# Nanobody variants against a MerR family transcriptional regulator

The site on this MerR family transcriptional regulator from Actinomycetes poses a mixed chemical problem. Its helices and loops set acidic and basic side chains beside aromatic and aliphatic ones, so a binder has to cover nonpolar surface while leaving each nearby charge with a partner or with water.

Target sequence: MSFYSPGETAEKSGFSIDTLRYYEKIGLLSDIARNAAGRRVFTDDDLAWLHMLRCLRETGMPIAEMLRFSELLRGGEETFKERVELLEAHDRRVEEQIAVLKTQQEHIQWKIGYYRKLT

Starting nanobody: QLQLVESGGGLVQAGGSMRLSCAASRNITSYIVGWHRQAPGKQRELVAKIYKDAALYADSVKGRFTISRDNTKNTVYLQMNSLKVEDTAVYYCAARKLYVWDEYWGQGTQVTVSS

The predicted pose of the binder on its target:
């Protein structure tokens, strides 16, 4: 099993150390152990979780919804349907974002073509 | 459907020892399993966690508590030595499925350390 310092975790996850502390405080990142020297230790599983949180945040999920998702993970099978509904709703918003970006990309491509004809 | 049942709690004198058991309803090889505790009026805190043969401990229990697992019995143990009054709490077993992060919690077992 691989263990990571807070600095290594920040580097690998792309979050600042301050963000990692904030996530611990609000409950998005919990149960971080300390090694024999008393230093905070993150696991490969913690790092994978942080990558999931980064995906959700960067696709525009609000912190409150990220917290709700993490809470649902503690609810057993009774919450599986709600987990799916939450993620499916977010997936639809991501699809909307992709469609908007594709439309804006077409505007950029037209502008590139316009200038290439003048050069 | 992973179910966890804690046992082994009770009353013990300060300086004494006690072993807690967490019996899982199925194979727990792909889980990080841990012990947490909640003292009256305090937030629940991690005590120890184990994956395969690797273990991590909270500073407050380092050198006194040992977490171990027996995969043939789907059971995780917490050996608590040199108990202090401050160790009085409800102790919970929890399991987190690797890389999907589903968490499963036991109902807890009371540990009371008297002076």
């Amino acid at each position: 099993m691989s263990f990571y310092s807070p600095g290594e975790t920040a580097e690998k996850s792309g979050f600042s150390i301050d963000t990692l502390r904030y996530y611990e405080k609000i409950g998005l990142l919990s149960d971080i152990a300390r090694n024999a020297a008393g230093r905070r230790v993150f696991t490969d599983d913690d790092l994978a979780w942080l990558h999931m949180l980064r995906c959700l945040r960067e696709t525009g999920m609000p912190i409150a919804e990220m917290l709700r998702f993490s809470e649902l993970l503690r609810g057993g099978e009774e919450t599986f349907k709600e987990r799916v509904e939450l993620l499916e709703a977010h997936d639809r918003r991501v699809e909307e974002q992709i469609a908007v970006l594709k439309t804006q990309q077409e505007h950029i491509q037209w502008k590139i073509g316009y200038y290439r004809k003048l050069t | 459907q992973l179910q966890l049942v804690e046992s082994g709690g009770g009353l013990v004198q300060a300086g004494g020892s006690m072993r807690l058991s967490c019996a899982a309803s199925r194979n727990i090889t792909s889980y990080i399993v841990g012990w947490h505790r909640q003292a009256p009026g305090k937030q629940r805190e991690l005590v120890a966690k184990i994956y395969k043969d690797a273990a991590l401990y909270a500073d407050s229990v380092k050198g006194r508590f040992t977490i171990s697992r027996d995969n043939t019995k789907n059971t995780v143990y917490l050996q608590m030595n040199s108990l202090k009054v401050e160790d009085t709490a409800v102790y919970y077993c929890a399991a987190r499925k690797l890389y999907v992060w589903d968490e499963y919690w036991g109902q807890g077992t009371q540990v009371t350390v008297s002076s």

All structures here are computed, and every statement about binding is a prediction drawn from a modelled interface, with nothing measured. Residues are numbered sequentially along each chain, not by an antibody scheme.

In the starting model, the binder's CDR3 lies against the target's helices, while CDR2 and nearby framework residues meet its loops. Each candidate makes one mutation in the best design so far and is compared with that design.

## 1. W101L

W101L, in CDR3, gives a large predicted loss. The tryptophan hydrogen-bonds to the side chain and backbone of target D45 and rests against target A48, W49 and M52. With leucine, the model finds no reliable placement for the binder. Leucine is smaller and has no side-chain donor, so it probably cannot fill either role. W101 stays.

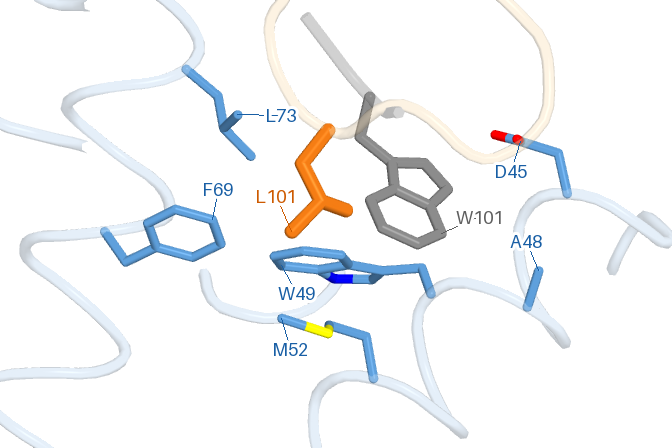
W101L laid onto the earlier design's pose, with the old side chain in gray, the new one in orange, and target D45, A48, W49, M52, F69 and L73 in blue. In every panel, a dashed line is a polar contact in that particular model; the discussion ignores those that don't recur across predictions.

## 2. D102I

D102I, at the next CDR3 position, is predicted to weaken binding greatly. The aspartate forms a salt bridge with target R83, whereas the isoleucine variant yields no trustworthy complex. A branched hydrocarbon plausibly leaves that arginine without a polar partner. The mutation is dropped.

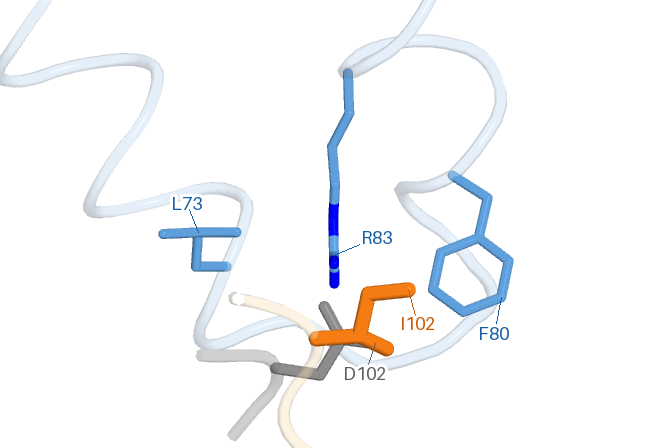
D102I with target L73, F80 and R83.

## 3. E103Y

The candidate carrying E103Y in CDR3 is a better predicted binder. Glutamate makes a salt bridge with target R74 and a backbone hydrogen bond with target L73, but it also sits near the negative charge of target D31. Tyrosine hydrogen-bonds to both D31 and R74 and still lies against R74. Relief of the repulsion may outweigh the lost salt bridge.

The surroundings shift too. Binder L56, L98 and W105 gain contacts with target N35, M1 and the R74 backbone, respectively. Binder H36 loses its hydrogen bond to target D31, L46 its contact with target A33, and W101 its bond to the target D45 backbone. E103Y is carried forward.

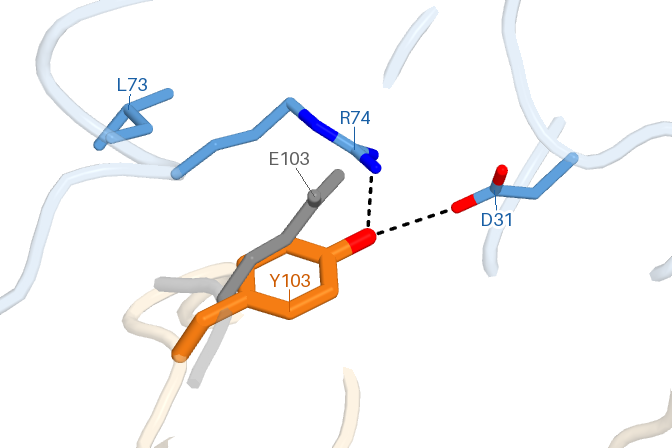
E103Y with target D31, L73 and R74.

## 4. Y99N

Y99N, in CDR3, brings a predicted loss. Both residues hydrogen-bond to target D45 through their backbone, but only tyrosine packs against target D45 and A48. The short amide probably covers too little of this helix, and some CDR2 contacts with the target's loops also disappear. Y99 is retained.

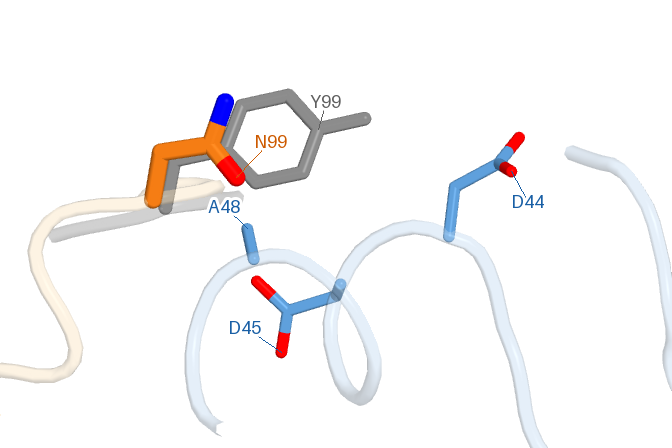
Y99N with target D44, D45 and A48.

## 5. D102N

D102N leaves predicted binding about the same. The salt bridge to target R83 becomes a hydrogen bond, and the asparagine also touches target F80. Set beside the isoleucine result, this suggests that R83 needs a polar partner, though not necessarily a charged one. The best design so far keeps D102.

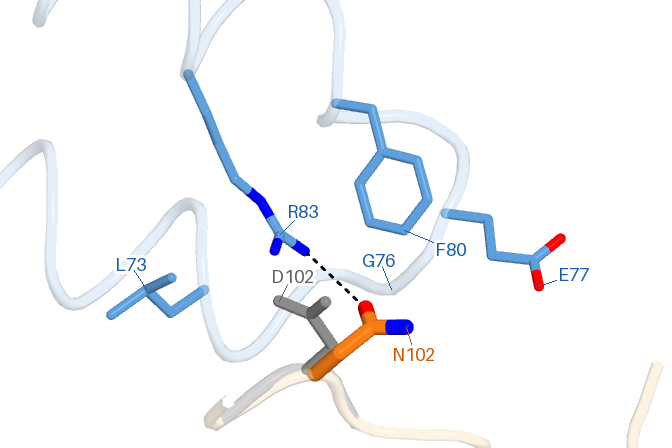
D102N with target L73, G76, E77, F80 and R83.

## 6. W101F

W101F makes a poorer predicted binder. Phenylalanine preserves the packing against target A48 and W49, but it lacks the indole NH and loses the hydrogen bond to target D45. Among other shifts, the salt bridge from binder D59 to target R34 goes. An aromatic ring seems to do part of the tryptophan's job, and W101 remains.

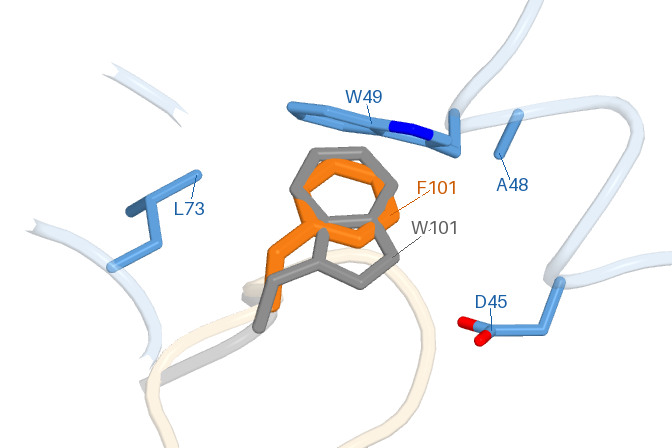
W101F with target D45, A48, W49 and L73.

## 7. A54D

A54D, in CDR2, is predicted to strengthen binding. Alanine and aspartate both sit against target F3, and the only other change is that binder L98 loses touch with target M1. These contacts do not explain the gain. A54D joins E103Y in the best design so far.

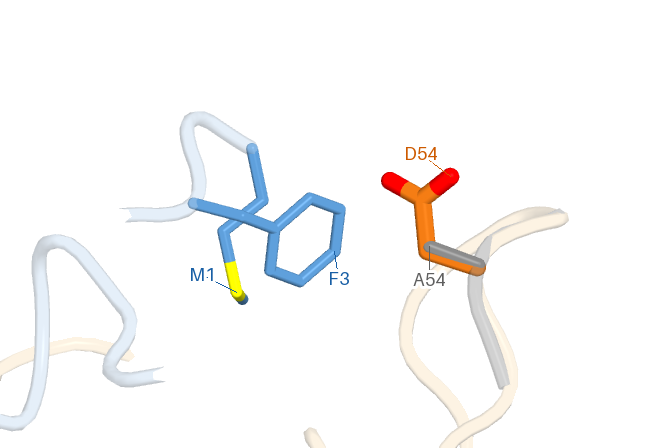
A54D with target M1 and F3.

## 8. L56R

With L56R in CDR2, the candidate is a far poorer predicted binder. Leucine nestles among target F3, A33, N35 and V41, while arginine reaches only F3 and A33. The backbone hydrogen bond from binder Y57 to target R34 is lost, as are the bond from binder Y103 to target R74 and the contact of binder I32 with target D45. A long, charged side chain probably fits badly on this largely nonpolar patch. L56 stays.

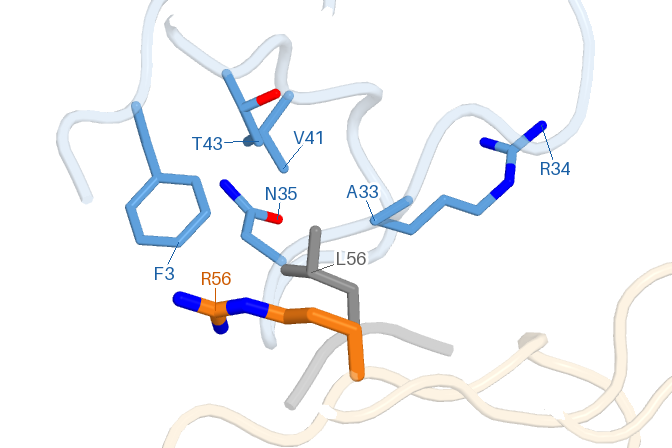
L56R with target F3, A33, R34, N35, V41 and T43.

## 9. W101F with D54 present

W101F, now made in the design carrying A54D, is again a predicted loss. The phenyl ring holds on to target A48 and W49 but gives up the hydrogen bond to D45 and the contact with M52. Agreement across both backgrounds supports the inference that the indole's donor, its size or both matter. The tryptophan is kept.

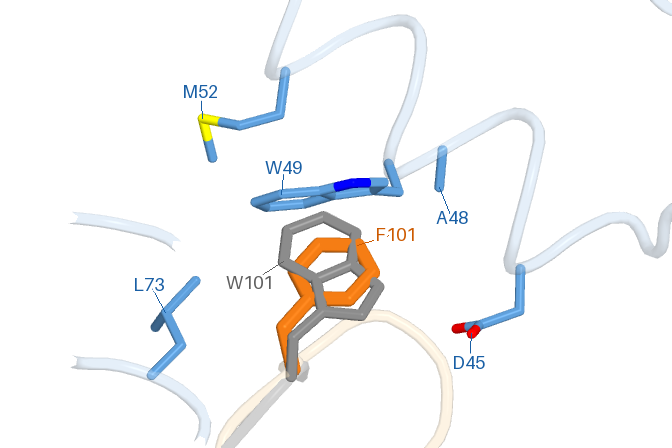
W101F with target D45, A48, W49, M52 and L73.

## 10. Y103F

Y103F has little effect on predicted binding. Removing the hydroxyl eliminates the hydrogen bonds to target D31 and R74, while the packing against R74 and the backbone bond to target L73 persist. The earlier gain from E103Y therefore probably owes more to the ring, or to removal of the negative charge, than to the hydroxyl. Y103 remains.

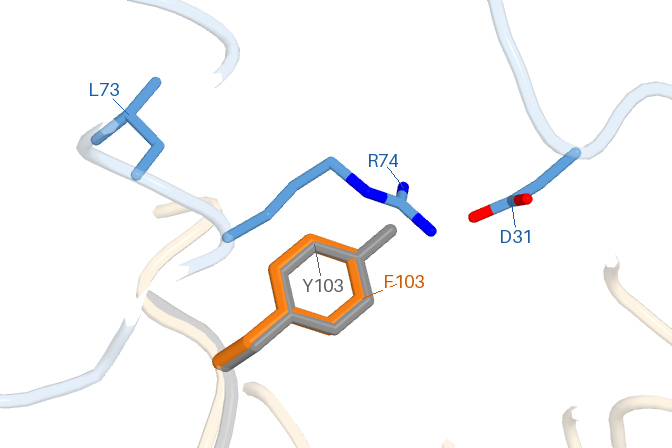
Y103F with target D31, L73 and R74.

## 11. D53G

D53G, in CDR2, is predicted to be roughly neutral. Neither aspartate nor glycine makes a lasting contact with the target, which fits a side chain that contributes little to the interface. The mutation is not carried forward.

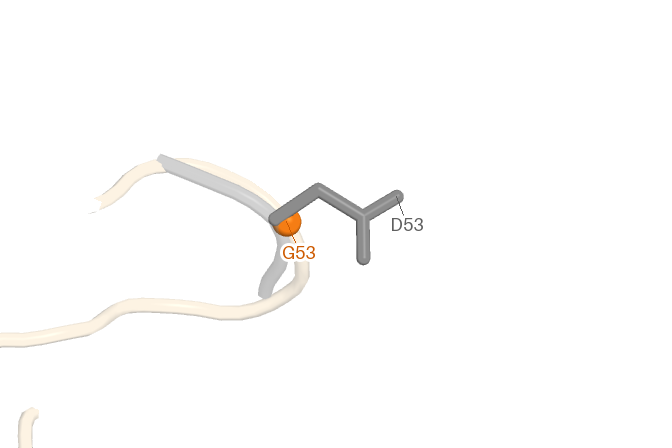
D53G, with no target residue near enough to be drawn.

## 12. D54V

D54V is predicted to weaken binding. Valine touches target F3 just as aspartate does, although binder L56 loses its contact with target N35. Since alanine and valine both trail aspartate, this position may prefer a polar side chain despite its aromatic neighbor. D54 stays.

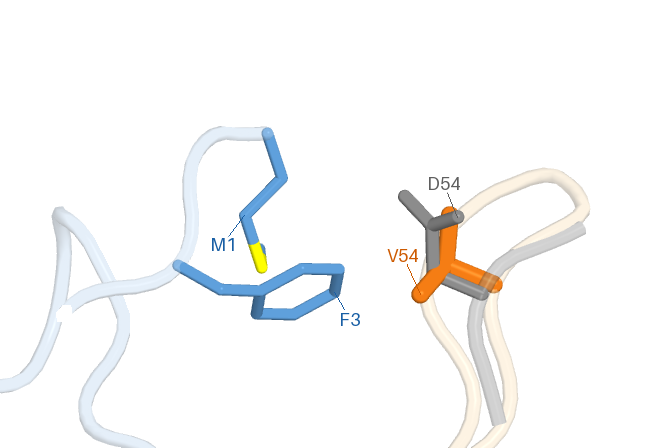
D54V with target M1 and F3.

## 13. Y103I

Y103I produces a large predicted loss. Tyrosine engages target D31, L73 and R74, but with isoleucine the binder's placement is too uncertain for contacts to be read. Phenylalanine is tolerated, so the missing hydroxyl is an unlikely cause. A side chain that branches next to the backbone may fit poorly where a flat ring or a flexible glutamate can lie along R74. Y103 is retained.

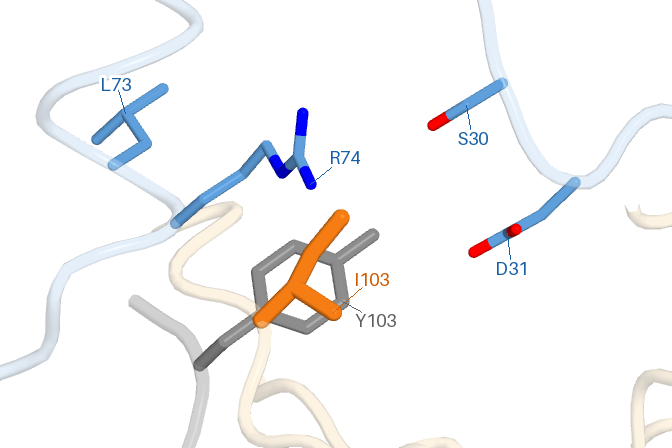
Y103I with target S30, D31, L73 and R74.

## 14. Y104H

Y104H, in CDR3, gives a comparable predicted binder. Tyrosine leans on target E77, whereas histidine only grazes it, so close packing here appears to add little. The best design so far keeps Y104.

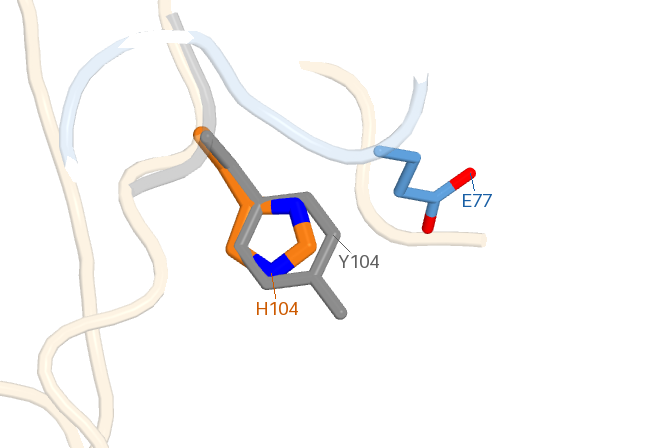
Y104H with target E77.

## 15. K52G

K52G, in CDR2, brings a predicted gain. Neither residue contacts the target consistently, but over in CDR3, binder W101 regains its hydrogen bond to the backbone of target D45. Glycine may let the loop settle differently, or removing the positive charge may help; the contacts do not establish a cause. K52G is carried forward with A54D and E103Y.

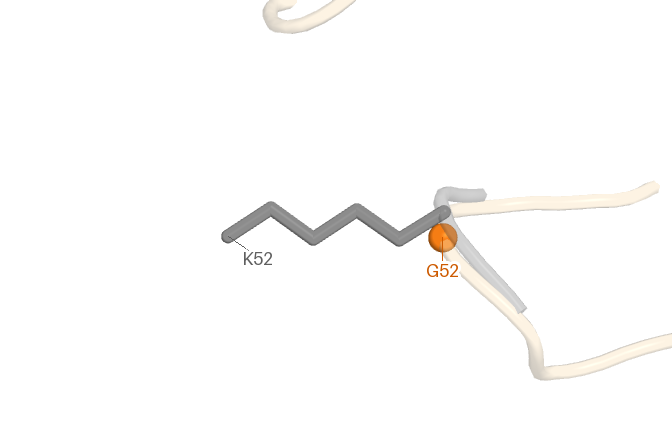
K52G, with no target residue near enough to be drawn.

## 16. D54S

D54S leaves predicted binding essentially unchanged. Serine keeps the contact with target F3, and binder H36 gains a hydrogen bond to target D31. Together with the alanine and valine results, this suggests that a small polar side chain suffices and that the charge is optional. D54 remains.

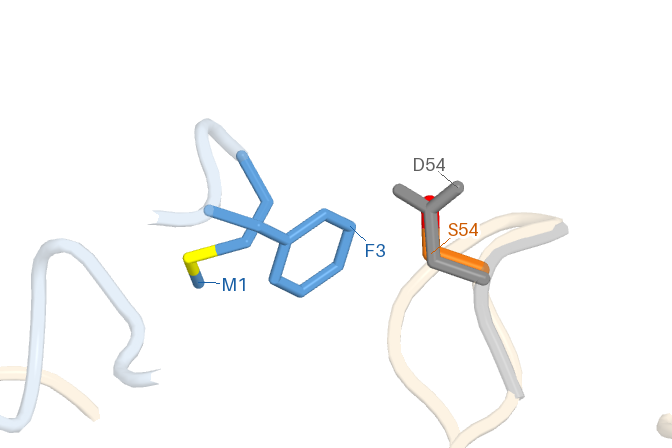
D54S with target M1 and F3.

## 17. D53S

D53S makes no appreciable difference to predicted binding. Like aspartate and glycine, serine forms no persistent contact with the target here, consistent with a tolerant position. D53 stays.

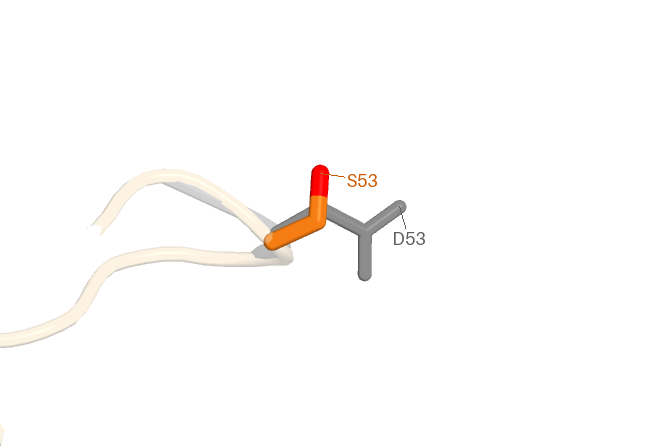
D53S, with no target residue near enough to be drawn.

## The final design

The best design overall is candidate 15, which carries K52G, A54D and E103Y. It is a far better predicted binder than the starting nanobody, and its interface is modelled with confidence.

Final sequence: QLQLVESGGGLVQAGGSMRLSCAASRNITSYIVGWHRQAPGKQRELVAKIYGDDALYADSVKGRFTISRDNTKNTVYLQMNSLKVEDTAVYYCAARKLYVWDYYWGQGTQVTVSS

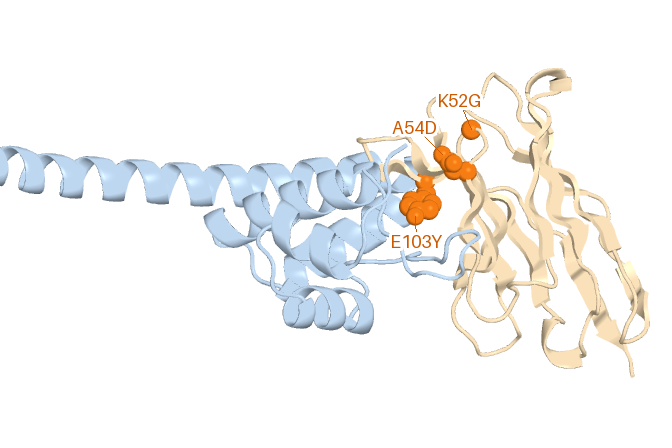
The whole final complex, with the target in pale blue, the binder in pale orange, and the side chains that differ from the start as orange spheres.

## What this target wants from a binder

In CDR3, the predictions favor aromatic side chains interspersed with polar partners for the target's charges. Binder position 101 does best with tryptophan, which covers target A48, W49 and M52 while hydrogen-bonding to D45, and position 99 with a tyrosine against the same helix. Position 102 suits aspartate or asparagine facing target R83. Position 103 suits tyrosine or phenylalanine along target R74.

In CDR2, they favor leucine at 56 on the patch formed by target F3, A33 and V41, a small polar residue at 54, and glycine over lysine at 52. Binder positions 53 and 104 accept the substitutions tried. The salt bridges from binder R96 to target D45 and from binder D59 to target R34 appear in both the starting and final models, but no candidate tests them directly.

The predictions weigh most heavily against leucine at binder position 101, isoleucine at 102 or 103, and arginine at 56. They also disfavor phenylalanine at 101, asparagine at 99, alanine or valine at 54, and a glutamate at 103 that brings its charge close to target D31.